The target is the bacterial small ribosomal subunit protein bS20.

Target sequence: MPNTSSAKKALKQSQTKASRNRRFSALYKETLKAFQKSLASGATDGLEILAKLYSRIDTLVKKNILHINNGSRKKSRFAKMLKAVSVKS

Starting antibody Fv, numbered sequentially along each chain: VH: QVQLVQSGAEVKKPGSSVKVSCKASGYNFNKNYISWVRQAPGQGLEYLGIINLPLDATNYNEKFKGRVTITADKSTSTAYMELSSLRSEDTAVYYCARGRYILEQGVILFDVWGQGTMVTVSS VL: DVVMTQSPLSLPVTLGQPASISCRSSQSLQNSYGNNYLYWFQQRPGQSPRRLIYKASNRASGVPDRFSGSGSGTDFTLKISRVEAEDVGVYYCMQNYKGPSTFGQGTKLEIK

Folding the sequences together gives this model.
């Protein structure tokens, strides 16, 4: 007879993992929104927010929420956005 | 030399709209910001919003949300600010100013100002 | 939004005497490298504003050395070592560390 205790444990682990994944994804989205607002508004903190955004992406990759190749592409895109609004002195 | 030249003074009735132009010369308009501020008679400077030309992105002061629109025509190096549903308290001088984002130095806003455009709202 | 508070709002000064204007921000304007993104502008009567000081302490081109800026974090000061008649006008602090940019209320400098 299959063990229903094993099935209950698997369900709880899946729900806990899903909740964790939503938290980290929300933090990433919040940081991305802040980055976009910084660039749009001409605020100076864009480079510092970019560093936070990299950290958020690395966490998503570490937790297997985001594939490493997708993480690298996102980092490259956001660095290009910052460069695109920049001029030489 | 870097210049921002604004359109001429306007007299408007309450409830109408005004569109002020700001023509840039002497620099690469498409790679920079244009900000808009205003100053009511005897009052301080009040930020209206900004357009980021490289990204075609805008940001507005929430006080004016829904009434202010900032646009640009890259082919003529001209920015525009439109304020709708005018009230008498919108009577002010409206300024455009250039901003630049210099990587590692940050953003240098308001380094060049237009001459100002008087908008008078009266019944 | 970051709130910028200036004091005093009215500053009568005798010619040749020093003047000092305070600006306080509701949030730190200092980044992790110690740079402070606080600016000072001067508006002479009937003119567009002009930039005096950028990044708290750096004079803009063409600004006399009697003007100096200091401070960090949330507290900043503009000083004029010897006030001249041409210094009459309104002085504004502004931040652009956090969007949107915000201005202080202005300080009107007058010769008494």
């Amino acid at each position: 007879m299959p063990n229903t205790s094993s099935a209950k444990k698997a369900l709880k682990q899946s729900q806990t993992k899903a909740s964790r994944n939503r938290r980290f994804s929300a933090l990433y989205k919040e940081t991305l929104k802040a980055f976009q607002k910084s660039l749009a508004s001409g605020a100076t903190d864009g480079l510092e927010i970019l560093a936070k955004l990299y950290s958020r992406i690395d966490t998503l990759v570490k937790k297997n929420i985001l594939h490493i190749n997708n993480g690298s592409r996102k980092k490259s895109r956001f660095a290009k956005m910052l460069k695109a609004v920049s001029v030489k002195s | 030399q870097v210049q921002l030249v604004q359109s001429g003074a306007e007299v408007k009735k309450p409830g109408s709209s005004v569109k002020v132009s700001c023509k840039a010369s002497g620099y690469n308009f498409n790679k920079n910001y244009i900000s808009w501020v205003r100053q009511a008679p005897g009052q301080g400077l009040e930020y209206l919003g900004i357009i980021n030309l490289p990204l075609d992105a805008t940001n507005y002061n929430e006080k004016f949300k829904g009434r202010v629109t900032i646009t640009a025509d890259k082919s003529t190096s001209t920015a525009y600010m439109e304020l709708s549903s005018l009230r008498s308290e919108d009577t002010a001088v409206y300024y455009c100013a250039r901003g630049r984002y210099i990587l590692e130095q940050g953003v240098i806003l308001f380094d060049v100002w237009g001459q100002g455009t008087m908008v008078t709202v009266s019944s | 939004d970051v709130v910028m508070t200036q004091s005093p709002l009215s500053l009568p000064v005798t010619l040749g005497q020093p003047a000092s204007i305070s600006c306080r921000s509701s949030q730190s304007l200092q980044n992790s490298y110690g740079n402070n993104y606080l600016y000072w502008f001067q508006q002479r009567p009937g003119q567009s504003p002009r930039r005096l000081i950028y990044k708290a302490s750096n004079r803009a081109s063409g600004v006399p050395d009697r003007f100096s800026g200091s401070g960090s974090g949330t507290d900043f000061t503009l000083k004029i070592s010897r006030v001249e008649a041409e210094d009459v006008g309104v002085y504004y602090c502004m931040q652009n560390y956090k969007g949107p940019s915000t201005f202080g209320q202005g300080t009107k400098l007058e010769i008494k």

Every structure here is computed, and every binding outcome is inferred from those models rather than measured.

The first variant is heavy Tyr33Phe/light Tyr37Lys. Heavy Tyr33 hydrogen-bonds to the backbone of target Leu39 and rests on Gly42, while light Tyr37 lies against target Thr44. For this variant, predicted binding deteriorates. Phe33 keeps the glycine contact but has no hydroxyl for the hydrogen bond, Lys37 only grazes the target, and light Tyr97 loses its backbone bonds to target Thr44 and Asp45. Either replacement could be responsible, and neither is kept.

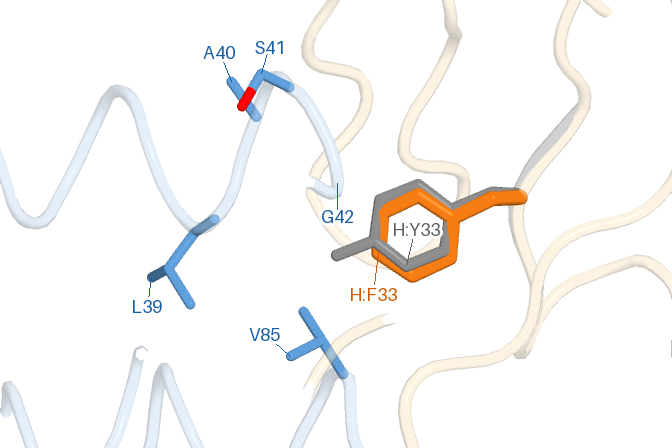
Heavy Tyr33Phe, with the old side chain gray, the new one orange, and target Leu39 to Gly42 and Val85 blue. Only one of the repeated predictions is pictured each time, with dashes for its possible hydrogen bonds; a bond that most other predictions lack is treated as absent in the text.

Next comes heavy Tyr101Met/light Ser32Arg. Tyr101 covers target Leu82, Val85 and Ser86 and pairs its backbone with that of Val87; Ser32 hydrogen-bonds to target Glu48 through both backbone and side chain. When these replacements are introduced, the modelled complex is about as tight, and the starting design stays. Methionine preserves the tyrosine's contacts, suggesting that a long hydrophobic chain can stand in for the ring. Arg32 retains only the backbone bond and forms no salt bridge.

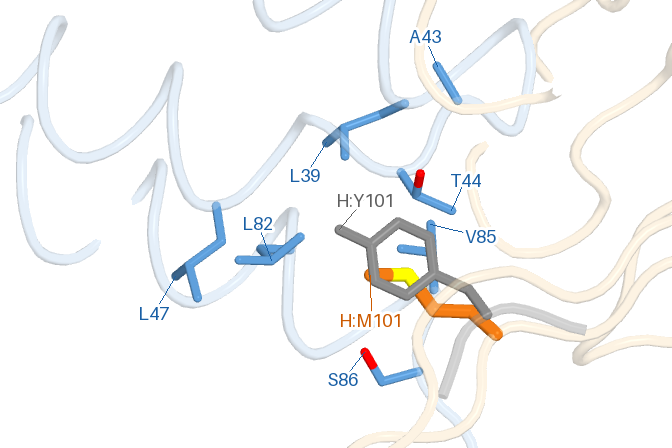
Heavy Tyr101Met near target Leu82, Val85 and Ser86.

Light Asn31Asp alters a residue resting against target Glu48. This variant's predicted grip is tighter than before, making it the best design so far. Asp31 hardly reaches Glu48, and light Asn96 loses a hydrogen bond to target Thr44. These contacts do not explain the gain.

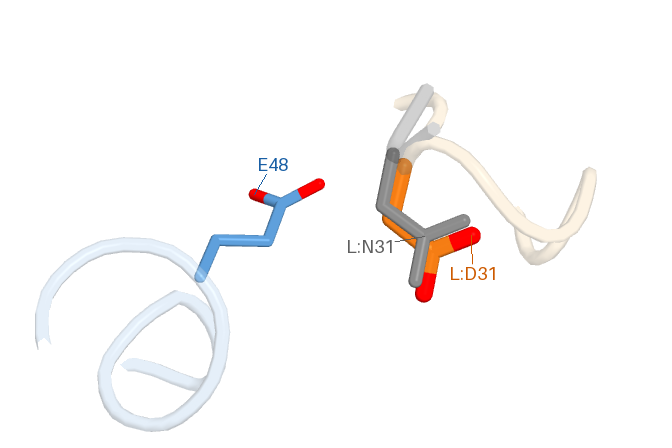
Light Asn31Asp beside target Glu48.

On that background, heavy Tyr101Leu/Val107Leu replaces the tyrosine over target Leu82 and a valine touching target Gly42 and Thr44. Binding is expected to deteriorate, so both are set aside. Leu101 keeps the backbone pairing but loses Leu82, and Leu107 loses Thr44. Leucine may be too short at position 101 to reach where tyrosine and methionine do, although its effect is not isolated.

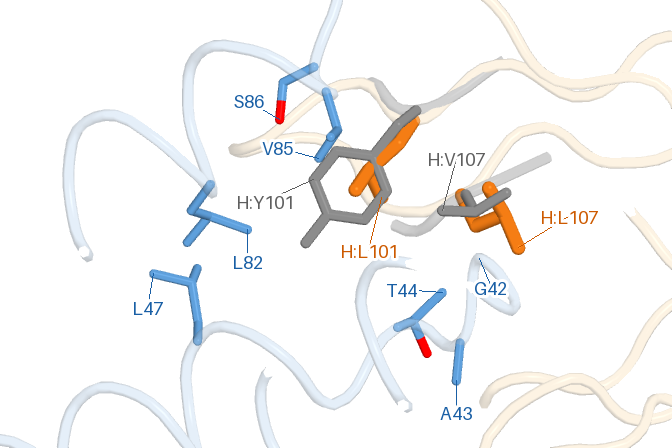
Heavy Tyr101Leu/Val107Leu with target Gly42, Thr44, Leu82 and Val85.

In heavy Phe110Trp/light Tyr37Gln, the original phenylalanine has no lasting target contact, and the tyrosine leans on target Thr44. With this pair introduced, the computed complex is tighter, and both are carried forward. Gln37 touches Thr44 and also hydrogen-bonds to it, plausibly because a flexible amide suits this small polar residue. Trp110 still makes no lasting contact but may reshape its loop, since heavy Ile108 takes over from Val107 against target Gly42. The credit cannot be divided.

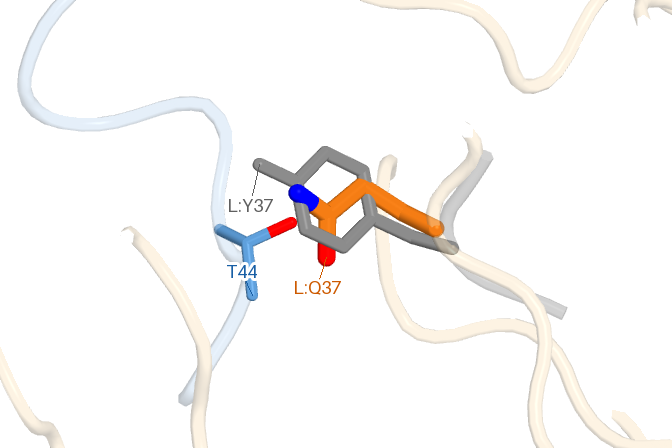
Light Tyr37Gln beside target Thr44.

Heavy Asn52Met replaces an amide that hydrogen-bonds to the backbone of target Leu39 and touches Ala40. The variant's predicted grip is far looser, so Asn52 stays. The model cannot place this antibody reliably, leaving its contacts unknown. A likely reason is that methionine needs more room and cannot supply the amide's hydrogen bond.

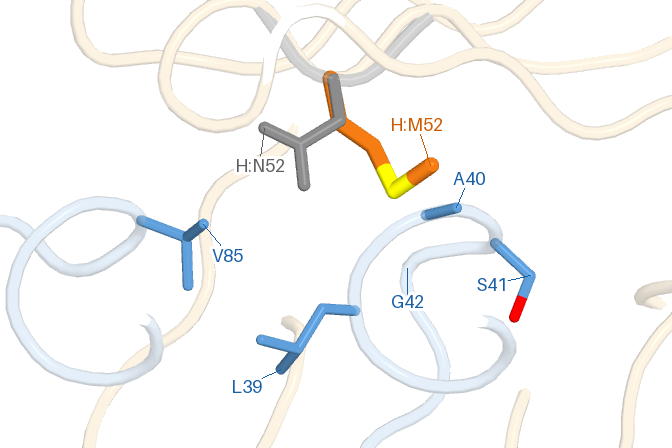
Heavy Asn52Met, superimposed on the earlier design's pose, with target Leu39 to Gly42 and Val85.

Light Tyr33Ala removes a ring lying across target Leu47 and Glu48. Predicted binding persists essentially unchanged, and the replacement is not adopted. Alanine makes no stable contact with the target, so the ring's packing seems to contribute little.

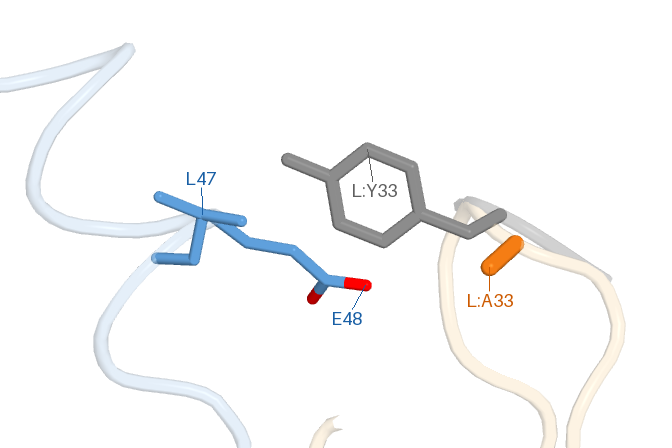
Light Tyr33Ala near target Leu47 and Glu48.

Light Tyr33Asn/Tyr97Arg changes the same ring along with Tyr97, which contacts target Asp45 and Glu48 and hydrogen-bonds to the latter. When both are introduced, the modelled complex is weaker, and the tyrosines stay. Asn33 loses touch with the target, while Arg97 forms a salt bridge with Glu48 but gives up the packing. Because alanine is tolerated at light 33, suspicion falls on Arg97: a charge pair competing with water may not repay the loss of an aromatic surface.

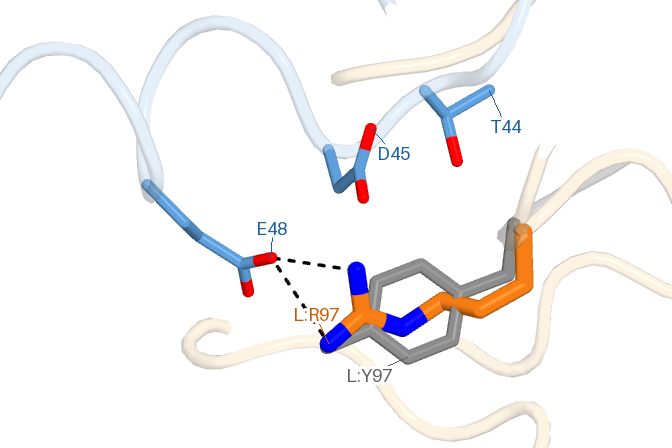
Light Tyr97Arg with target Thr44, Asp45 and Glu48.

Light Gln37Asn shortens the amide side chain that touches and hydrogen-bonds to target Thr44. The computed grip is not appreciably tighter or looser, and Gln37 remains. Asparagine keeps the hydrogen bond without the packing, which suggests that the polar group matters more here than chain length.

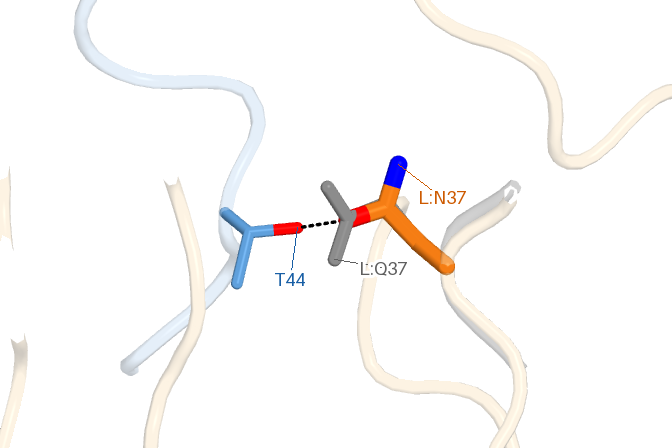
Light Gln37Asn beside target Thr44.

Heavy Tyr33Arg/light Tyr97Gly exchanges two rings. The first bonds to the backbone of target Leu39 and touches Gly42 and Val85; the second lies on target Asp45 and Glu48. Predicted binding deteriorates sharply, and neither is kept. Arg33 retains only Gly42, Gly97 merely brushes the target, and neighboring light Lys98 loses its salt bridge to target Asp45. Glycine may loosen the loop as well as remove packing, though the arginine could share the blame.

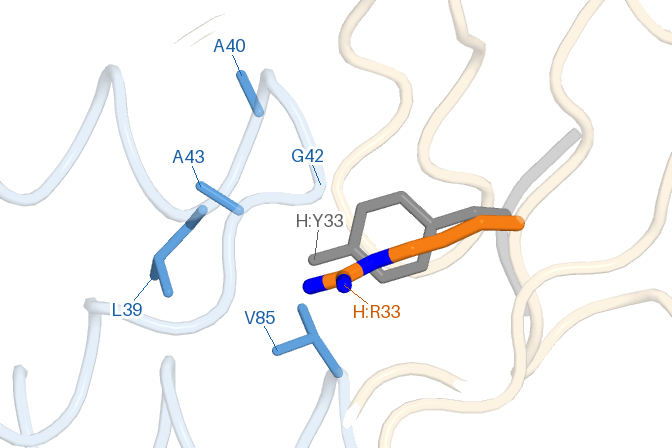
Heavy Tyr33Arg near target Leu39, Gly42 and Val85.

Heavy Tyr101Gln/light Tyr33Trp changes the ring on target Leu82 and Val85 and the ring on target Leu47 and Glu48. The resulting complex is predicted to be weaker, leaving the best design so far in place. Trp33 keeps its predecessor's contacts, whereas Gln101 holds the backbone pairing but loses Leu82. This echoes the Leu101 variant and suggests that the target leucine needs hydrophobic cover.

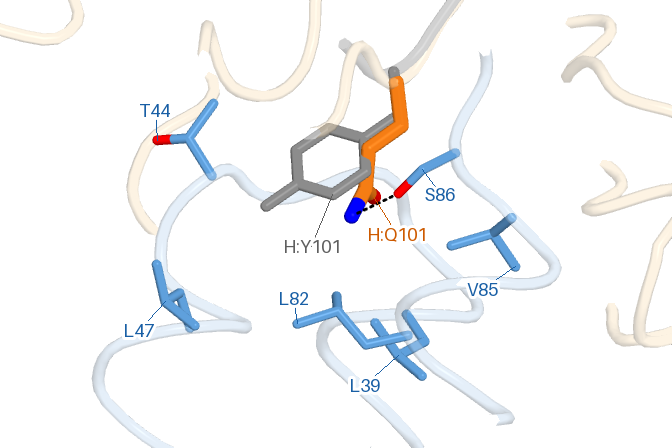
Heavy Tyr101Gln near target Leu82, Val85 and Ser86.

Heavy Tyr33Gln/Gly106Asn replaces the tyrosine bonded to target Leu39 and a glycine that scarcely meets target Thr44. This variant's modelled grip is tighter, and both replacements join the best design so far. Gln33 only skims target Gly42, but Asn106 hydrogen-bonds to the Thr44 backbone and rests on target Leu47. Light Tyr97 also gains a backbone bond to target Asp45. The new side chain at 106 is the likelier source of the gain, although it is not tested alone.

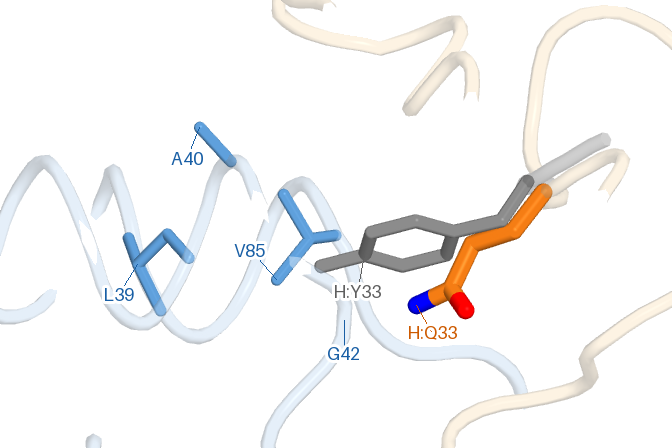
Heavy Tyr33Gln with target Leu39, Ala40, Gly42 and Val85.

Heavy Asn106Gly/light Gln37Tyr restores two starting residues around target Thr44, where Asn106 bonds to the backbone and Gln37 now only packs. Binding is expected to deteriorate greatly, so both amides stay. Gly106 loses the hydrogen bond and the contact with target Leu47, while Tyr37 still touches Thr44. The pattern points toward position 106 without excluding a cost from the tyrosine.

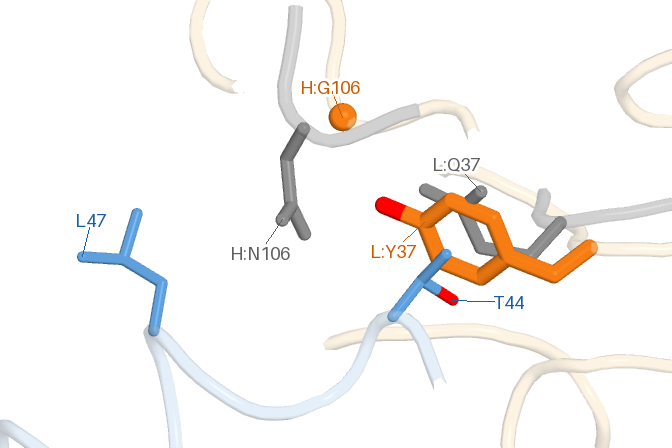
Heavy Asn106Gly/light Gln37Tyr with target Thr44 and Leu47.

Light Tyr97Arg/Gly99Ser changes the tyrosine on target Asp45 and Glu48 and a glycine at the edge of target Ser41 and Ala43. When the pair is introduced, the computed complex is weaker, and it is dropped. Ser99 stays as peripheral as glycine. Arg97 again trades packing for a salt bridge to Glu48, also losing the backbone bond to Asp45, which strengthens the inference that this acidic patch prefers the ring.

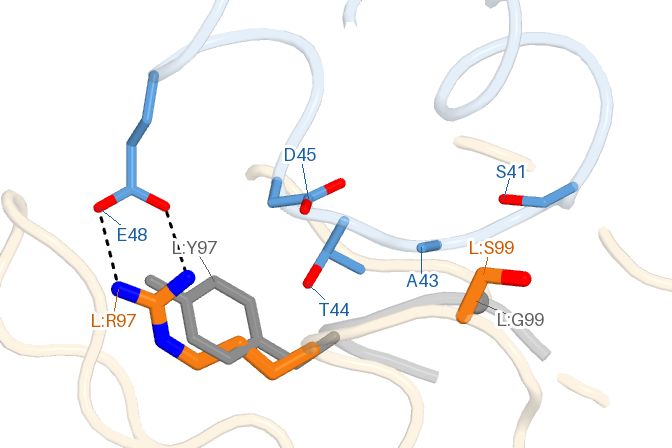
Light Tyr97Arg/Gly99Ser with target Ser41, Ala43, Asp45 and Glu48.

Heavy Asn106Tyr/light Gln37Tyr puts rings in place of both amides contacting target Thr44. The variant's predicted grip is looser than before, and neither is adopted. Tyr106 touches target Leu47 but lacks the bond to the Thr44 backbone, while Tyr37 rests on Thr44. The loss is smaller than with Gly106 beside the same Tyr37, suggesting that covering Leu47 has value of its own.

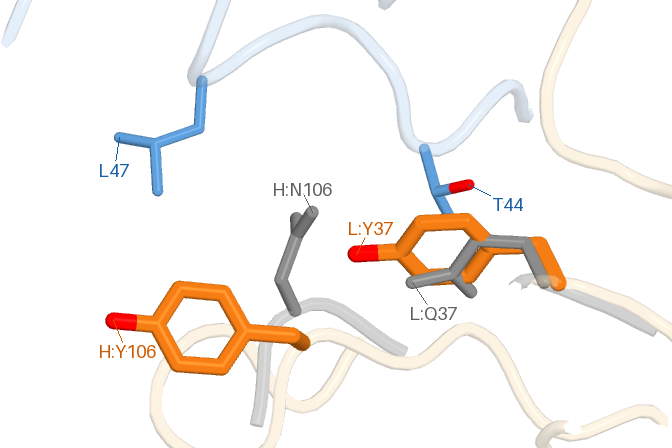
Heavy Asn106Tyr/light Gln37Tyr with target Thr44 and Leu47.

The best design overall carries heavy Tyr33Gln/Gly106Asn/Phe110Trp and light Asn31Asp/Tyr37Gln, and is predicted to bind far better than the start.

Final sequence: VH: QVQLVQSGAEVKKPGSSVKVSCKASGYNFNKNQISWVRQAPGQGLEYLGIINLPLDATNYNEKFKGRVTITADKSTSTAYMELSSLRSEDTAVYYCARGRYILEQNVILWDVWGQGTMVTVSS VL: DVVMTQSPLSLPVTLGQPASISCRSSQSLQDSYGNNQLYWFQQRPGQSPRRLIYKASNRASGVPDRFSGSGSGTDFTLKISRVEAEDVGVYYCMQNYKGPSTFGQGTKLEIK

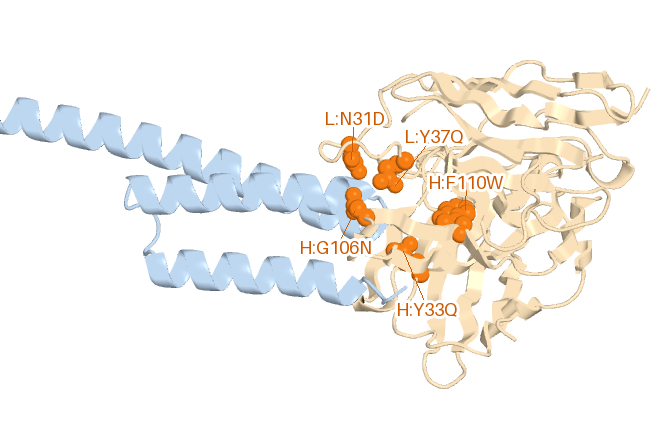
The whole final complex, with the target pale blue, the antibody pale orange, and side chains that differ from the start as orange spheres.

Against this target, the predictions favor short amides that reach its backbone: heavy Asn52 at target Leu39, and heavy Asn106 at target Thr44, where it also covers Leu47. Light 37, also beside Thr44, accepts either glutamine or asparagine. Heavy 101 appears to need a hydrophobic side chain that reaches target Leu82, such as tyrosine or methionine, while its backbone pairs with target Val87. Target Asp45 and Glu48 favor tyrosine at light 97, with light Lys98 supplying a salt bridge. Aspartate is favored at light 31 for unclear reasons, and the ring at light 33 seems dispensable.

The predictions argue most directly against methionine at heavy 52. On the less certain evidence of paired replacements, they also discourage glycine or tyrosine at heavy 106, leucine or glutamine at heavy 101, and glycine or arginine at light 97, even though arginine complements the target's local charge.